The starting design is an 82-residue minibinder that rests two helices against a serine hydrolase family protein from the Parcubacteria group, mostly on the target's loops. All structures and effects on binding described here come from a prediction model, not from laboratory tests.

Target sequence, possibly a single domain: MNKSKNISIIILHGWGGSSKTDWIPWLKKELEKDGFEVFAPDLPRTLAPRYKEWMSAIEETLKLVSSENKIYFVGHSLGGAAILHFLGNLSRSDLSAKKIGPLISGALLIASPIKLLDVVKLNDFSRREFRWDEIQKYCPNFSLLYSKDDPLVSPKKHAVPIKKYLSQSRVQLQIVNGYEHFIMKKCPVILKSAKELLNNVLMFGK

Starting binder: MERRPGESDKEFAVRKVKEFAISSLDELQAKIDAAAASGKDESYGRRLVYAYMKVFQQLSDALDEGEVPESVGKVSEVVASL

Computed backbone of the complex, before any changes:
């Protein structure tokens, strides 16, 4: 039986992924061993993601979160961009802003882009602006994990700007090498980053 | 593919990349389905997705640098070269 820590973690896959791809099932299992409640939803139409459908899927997942649990997000690639958009538009739902907003405690973004190929049929995220001020309003802690050799999402083009735009939040940026786009089955550096994020919130949450 | 009336070189290059990306989705889906039917695990399908993403990103970077692709071959040929 898993011991509750009053923390819920939501892990979002990226383009062409699922709850079963890459390190996601491994990370979910490791965090559950530590007593966390973990959700890894399957987001719809992964080869042609639609913004409204992904936002709705995040909202449906949040309905399953244990009441009053602190909420952490973990996003891989487009999944991290989806987290940022969700946070930036949270105020557009009064119920979610009041019930969920105060519980959001941190987000780990792994190889997440802020510039996407502008092809509507591949995704409709590319022309949407991030609402950085709103994002910071709802999420006080970010961990950014990027790899220098990522051929899709370079830290200079994506991670450095994210850290700059989130200047009102606590942001830890870690740039590693040799992980490419983080598609391996197990990734201890991700688990370490997640645990460090969780520990920081406990410290600051007093 | 033919340039449209009034379409600039840059606009045409962008449209070529977008049409290539769109046409590649059916091919990618078919390869994923074939891999699953042959008993390959989800890791194989994920590597196919990653290969297609790399091609799309390379083309996007070329457009951002102002380079116009002369021709965009089938994704399978480009993926095999990666």
């Amino acid at each position: 039986m898993n011991k509750s820590k009053n923390i819920s973690i939501i892990i979002l896959h990226g383009w062409g992924g699922s709850s079963k791809t890459d390190w996601i099932p491994w990370l979910k299992k490791e965090l559950e061993k530590d007593g966390f409640e973990v959700f890894a939803p399957d987001l719809p139409r992964t080869l042609a993601p639609r913004y409204k459908e992904w936002m709705s899927a995040i909202e449906e997942t949040l309905k399953l979160v244990s009441s009053e649990n602190k909420i952490y997000f973990v996003g891989h690639s487009l999944g991290g961009a989806a987290i940022l958009h969700f946070l930036g538009n949270l105020s557009r739902s009064d119920l979610s802003a009041k019930k969920i907003g105060p519980l959001i405690s941190g987000a780990l973004l792994i190889a997440s882009p802020i510039k996407l190929l502008d092809v509507v049929k591949l995704n409709d995220f590319s022309r949407r602006e991030f609402r950085w001020d709103e994002i910071q309003k709802y999420c006080p802690n970010f961990s950014l994990l990027y790899s220098k050799d990522d051929p899709l999402v370079s830290p200079k083009k994506h991670a450095v700007p994210i850290k700059k735009y989130l200047s009102q939040s606590r942001v830890q940026l870690q740039i590693v090498n040799g992980y490419e786009h983080f598609i391996m089955k197990k990734c201890p550096v991700i688990l370490k980053s997640a645990k460090e994020l969780l520990n920081n919130v406990l410290m600051f949450g007093k | 593919m033919e340039r449209r009336p009034g379409e600039s070189d840059k606009e045409f290059a962008v449209r070529k990349v977008k049409e290539f990306a769109i046409s590649s989705l059916d091919e990618l889906q078919a390869k994923i389905d074939a891999a699953a039917a042959s008993g390959k695990d989800e890791s194989y399908g994920r590597r196919l997705v990653y290969a297609y993403m790399k091609v799309f990103q390379q083309l996007s970077d070329a457009l951002d640098e102002g380079e116009v692709p002369e021709s965009v071959g089938k994704v399978s040929e480009v993926v095999a070269s990666l």

From binder helix 1, L25 and L28 flank target W15, while K18 reaches target V119 and Q29 meets target L47. From helix 2, V49 and M53 also cover W15, R46 forms a salt bridge with target D22, and Y50, K54 and Q57 lie around target P151 and L152. This design is the first baseline. Every mutation is in the binder, and each mutant is built on and compared with the baseline, the best design so far.

As a result of R46P, in helix 2, predicted affinity falls. The arginine pairs with target D22 and hydrogen bonds to the backbone of target W15, whereas proline only rests against target T21. Losing those polar anchors probably explains the decline, and proline may also strain the helix.

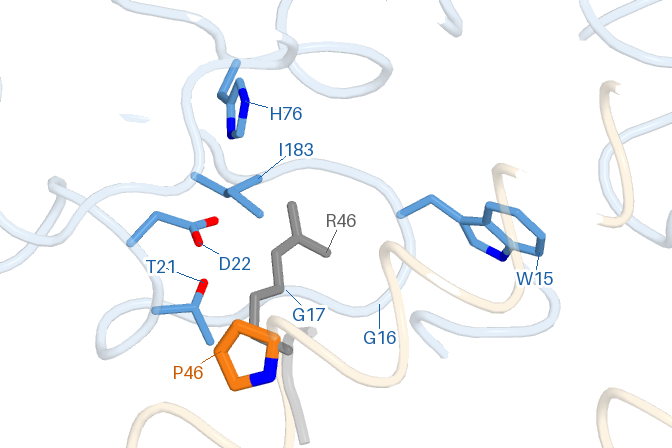
R46P near target W15, T21 and D22, with the old side chain gray, the new one orange and target residues blue. These views use one predicted model apiece and draw its polar contacts as dashes; only those that persist from model to model count as bonds in the text.

After F56N, in helix 2, the binder is predicted to bind about as before. The phenylalanine packs against target L122; the asparagine instead meets target L117 and hydrogen bonds to its backbone. The binder shifts, losing its K18 and L25 contacts while I32 reaches target W15. These changes appear to balance, and the baseline stays.

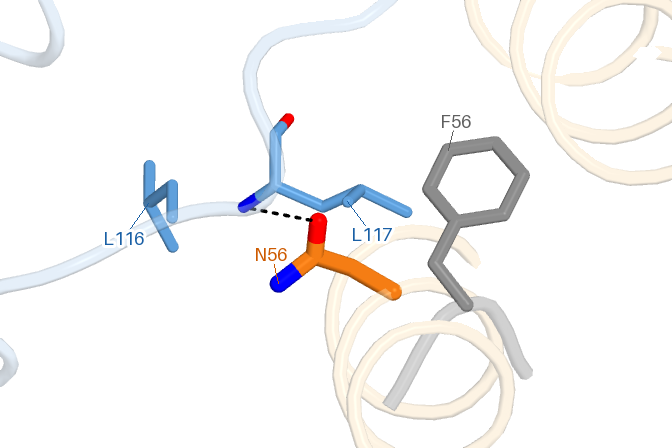
F56N beside target L116 and L117, with the old binder overlaid on the new pose.

Think of K18R and Q29N in helix 1, with F56Y in helix 2, as a large predicted downgrade. R18 loses target V119, and N29 leaves target L47 to graze K121. Y56 finds target K115 through L117, but in the shifted pose both L25 and L28 come off target W15. That lost hydrophobic cover may matter, though no single mutation can be blamed.

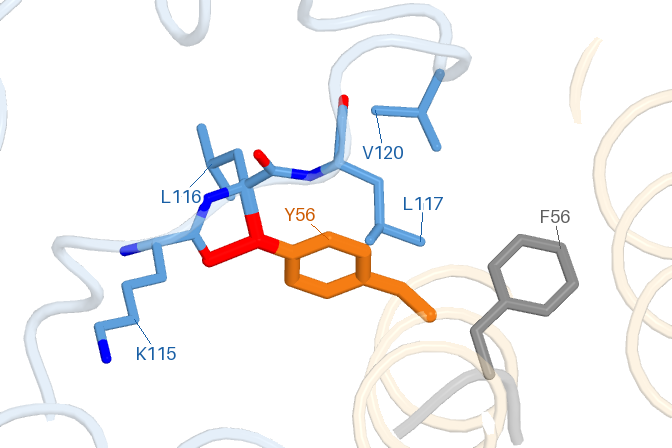
F56Y beside target K115, L116 and L117, with the old binder overlaid on the new pose.

Checked by computation, K18R in helix 1 with E42F and K54E in helix 2 looks like a severe downgrade. The original residues touch target V119, K20 and P151, respectively. The mutant cannot be placed reliably, so there are no new contacts to explain the result.

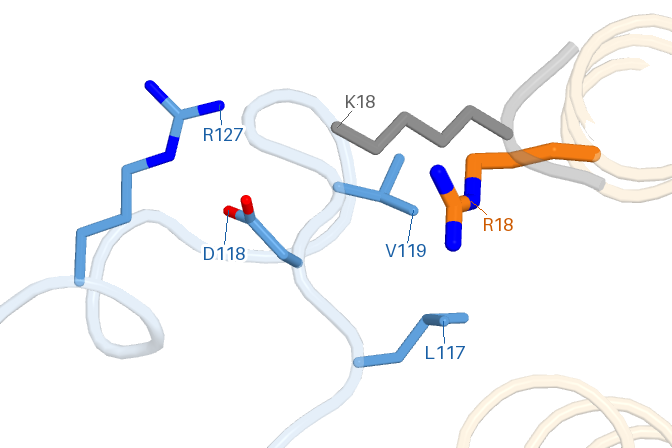
K18R near target D118, V119 and R127, with the mutant overlaid on the baseline pose.

For S43A, V49L and K54F, all in helix 2, predicted affinity declines sharply from the baseline. Alanine cannot keep the serine's hydrogen bond to target K185. L49 holds target W15 but trades G16 for L47, and F54 stays on target P151. The binder also moves, detaching K18 and L25, and the three effects cannot be separated.

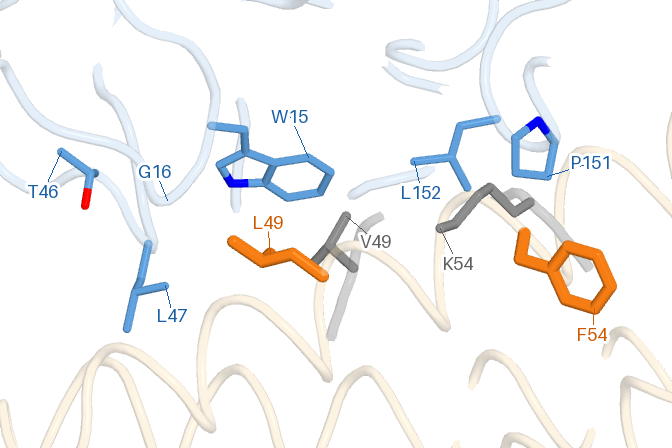
V49L and K54F near target W15, L47 and P151, with the old binder overlaid on the new pose.

With L28F, in helix 1, modelled binding deteriorates greatly. The leucine fits against target W15 and L47, and the mutant has no dependable binding pose. A bulkier, more rigid ring may not fit there, though no contacts are available to confirm this.

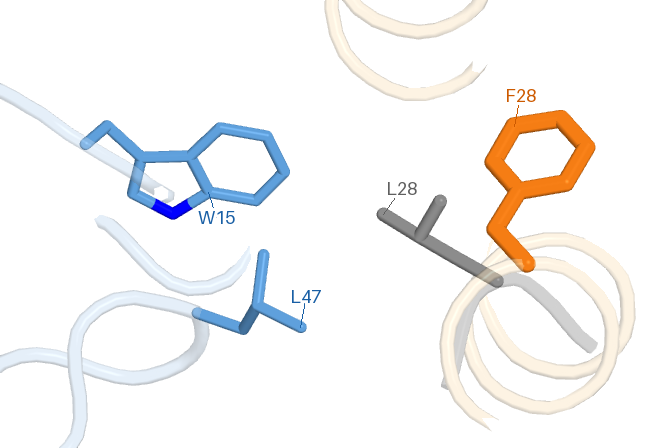
L28F beside target W15 and L47.

As a result of L25D in helix 1, with E42L and R46H in helix 2, much predicted affinity is lost. The model finds no convincing arrangement of the complex. The mutations put a charge where leucine meets target W15 and L122, remove the glutamate beside target K20, and take away the arginine paired with target D22. Any of these could contribute.

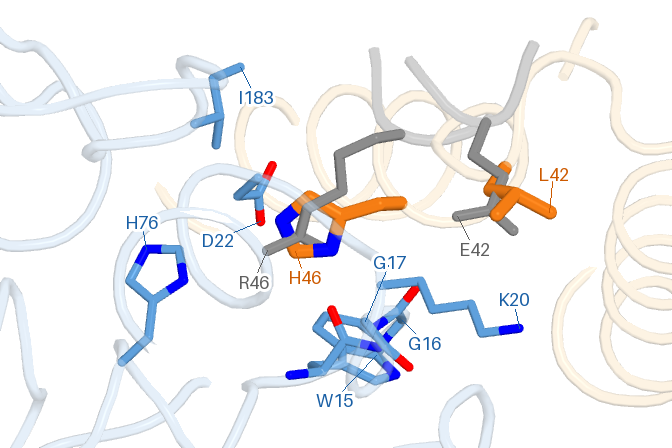
R46H and E42L near target W15, K20 and D22.

After K54Y, F56N and Q57R, all in helix 2, the binder is predicted to bind more tightly. Y54 keeps the lysine's contact with target P151, offering a flat ring to the proline, and N56 moves from target L122 to L117. R57 retains the glutamine's contact with target L152, adds S154 and hydrogen bonds to the backbone of target D150. The pose shifts, releasing K18 and L25 and bringing I32 onto target W15 and L47. Since F56N alone is neutral, the predicted gain probably involves the other mutations or the combination. All three enter the baseline.

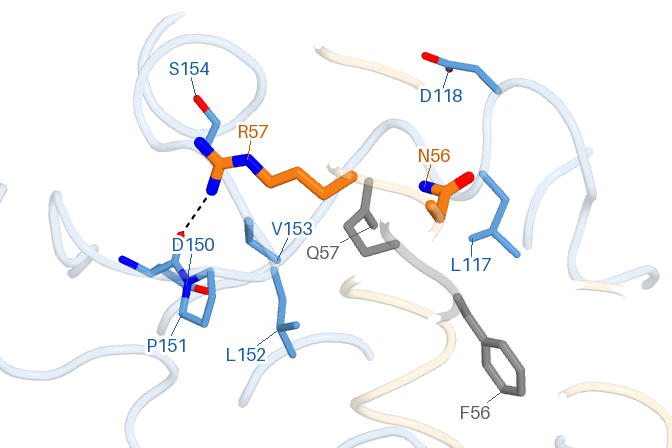
Q57R and F56N near target L117, D150, L152 and S154.

Think of V14Q, in helix 1, as neutral for predicted binding. Neither side chain makes lasting contact with the target, which likely explains the tolerance. A few contacts appear elsewhere, including Y52 with target L122, without a clear benefit. V14 is kept.

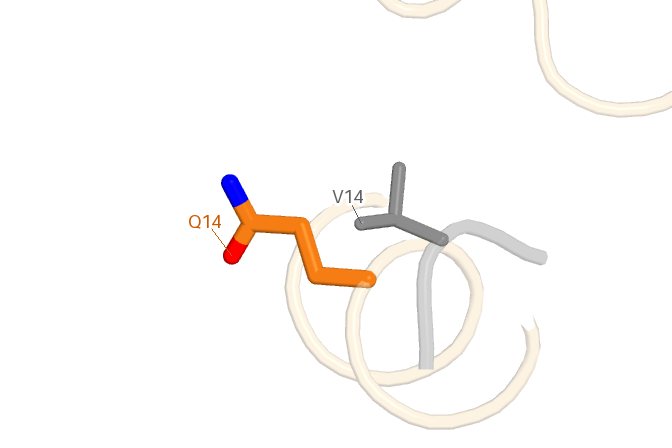
V14Q, with the old binder overlaid on the new pose and no target residue close enough to draw.

In silico, R46K, Y50N and L59F in helix 2 together look like a major downgrade. K46 keeps the salt bridge to target D22 but loses T21. N50 retains only target L152, giving up H181 and I183, and F59 loses the leucine's faint contact with target V119. Whichever matters most, keeping the charge pair is not enough to preserve predicted binding here.

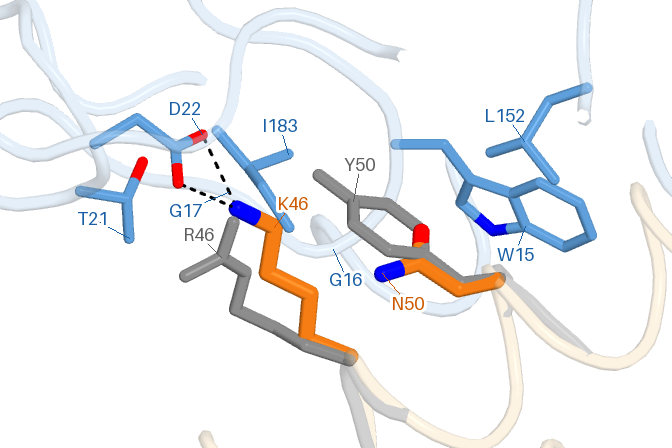
R46K and Y50N near target D22, L152 and I183.

For Y50L, in helix 2, predicted affinity improves over the baseline. Tyrosine packs against target L152, H181 and I183, while leucine only brushes the first two. The gains come elsewhere: R46 reaches target G17, S60 hydrogen bonds to target K157, and E67 pairs with target K156. The smaller hydrophobic side chain may let the helix settle more favorably, even though I32 leaves target L47 and R46 leaves T21. Y50L joins the baseline.

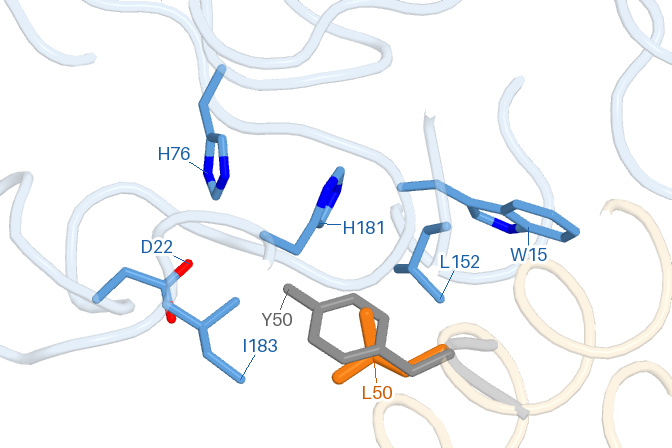
Y50L beside target L152, H181 and I183.

With N56D, in helix 2, modelled binding deteriorates. Asparagine lightly touches target L116, L117 and V120. Aspartate sits more firmly against the two leucines and hydrogen bonds to the L117 backbone, while Q29 loses target K121. The cost of burying a negative charge among nonpolar side chains may outweigh the closer fit.

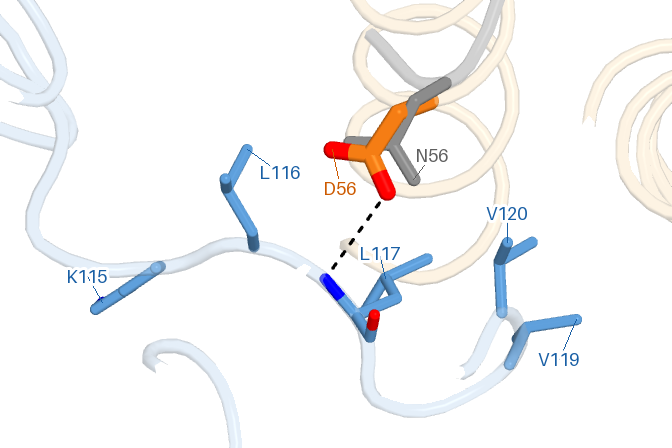
N56D beside target L116, L117 and V120.

As a result of R46N and V49L in helix 2, with E67Y in the following loop, predicted affinity drops steeply. No trustworthy pose emerges. The mutations remove the charges that pair with target D22 and K156 and enlarge a side chain on target W15, so several causes are plausible.

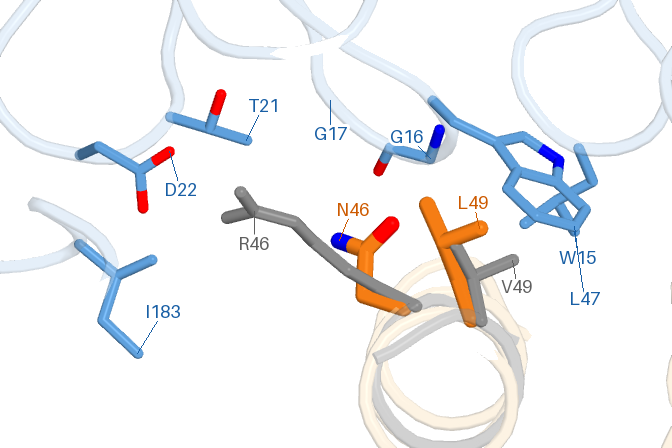
R46N and V49L near target W15 and D22, with the mutant overlaid on the baseline pose.

After R46V, in helix 2, the binder is expected to bind far more loosely. Valine keeps target G16 but loses G17 and the salt bridge to D22. Farther away, E67 leaves target K156 and K157, and Q29 leaves K121. As with proline, a short, uncharged side chain seems unable to replace this anchor.

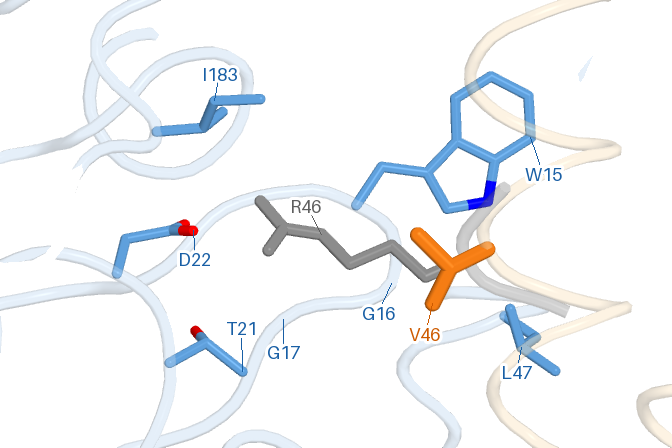
R46V near target G16, G17 and D22.

Think of A35G in helix 1, with R46H and R57Q in helix 2, as a heavy predicted downgrade. G35 gives up a light touch on target L47. H46 hydrogen bonds to the backbone of target G16 but loses D22, and Q57 keeps target L152 without D150 or S154. The binder shifts and E67 loses its salt bridge. Removing both arginines is a plausible cause, though glycine may also loosen helix 1.

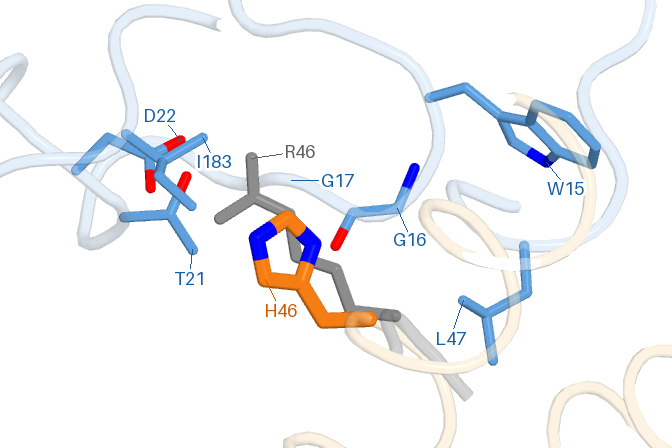
R46H near target G16, G17 and D22.

Checked in the model, I32V in helix 1 looks like a large downgrade. Isoleucine packs against target W15, while valine, one carbon smaller, meets target L47 instead. Q29 and E67 also lose their target partners. The extra reach to W15 may help seat the whole binder.

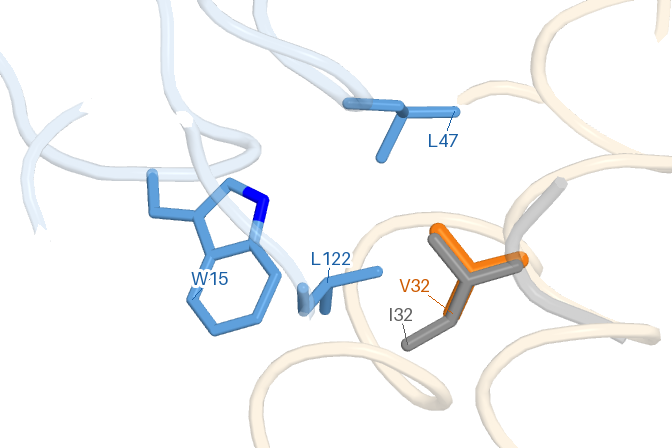
I32V near target W15, L47 and L122.

For L50Y and N56V in helix 2, with D64W in the following loop, predicted affinity falls far below the baseline. Y50 packs against target L152 and I183, and V56 against target V120, but W64 loses the aspartate's salt bridge to target K157. Undoing Y50L and removing that charge pair probably both contribute.

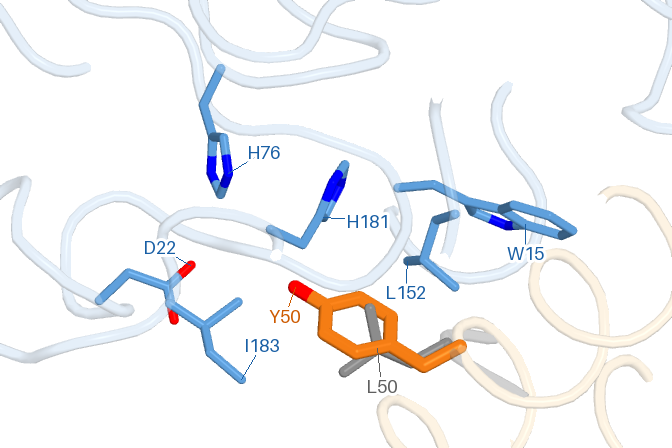
L50Y beside target L152, H181 and I183.

The best design carries Y50L, K54Y, F56N and Q57R. It is predicted to bind far better than the start, with a confidently modelled interface.

Final binder: MERRPGESDKEFAVRKVKEFAISSLDELQAKIDAAAASGKDESYGRRLVLAYMYVNRQLSDALDEGEVPESVGKVSEVVASL

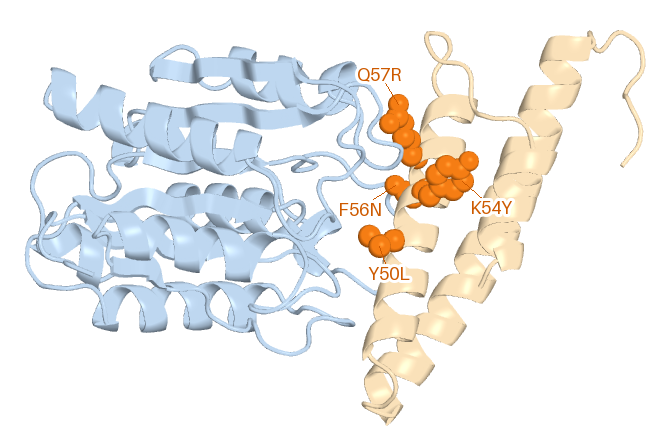
The final complex, with the target pale blue, the binder pale orange and side chains that differ from the start as orange spheres.

The predictions favor hydrophobic cover for target W15, supplied by binder I32, V49, Y52 and M53, with isoleucine clearly preferred over valine at 32. They also favor arginine at 46, lying along target G16 and G17 and paired with D22. Every mutant that replaces it fares worse, although only proline and valine are tested alone.

Around target P151 and L152, the favored arrangement is leucine rather than tyrosine at 50, a ring at 54, and an arginine at 57 that reaches the D150 backbone; the last two are supported only in combination. Target K156 and K157 are met by binder S60 and the acidic D61, D64 and E67, whose individual contributions are untested. Beside target L117, position 56 does better with neutral asparagine than with aspartate.

The changes to avoid are shortening 32, removing the reach and charge of 46, placing a negative charge at 56 and, at least in the starting pose, putting phenylalanine at 28. Closer packing at one position is a poor guide to predicted binding on this target, so each mutation is best judged by how the whole binder sits.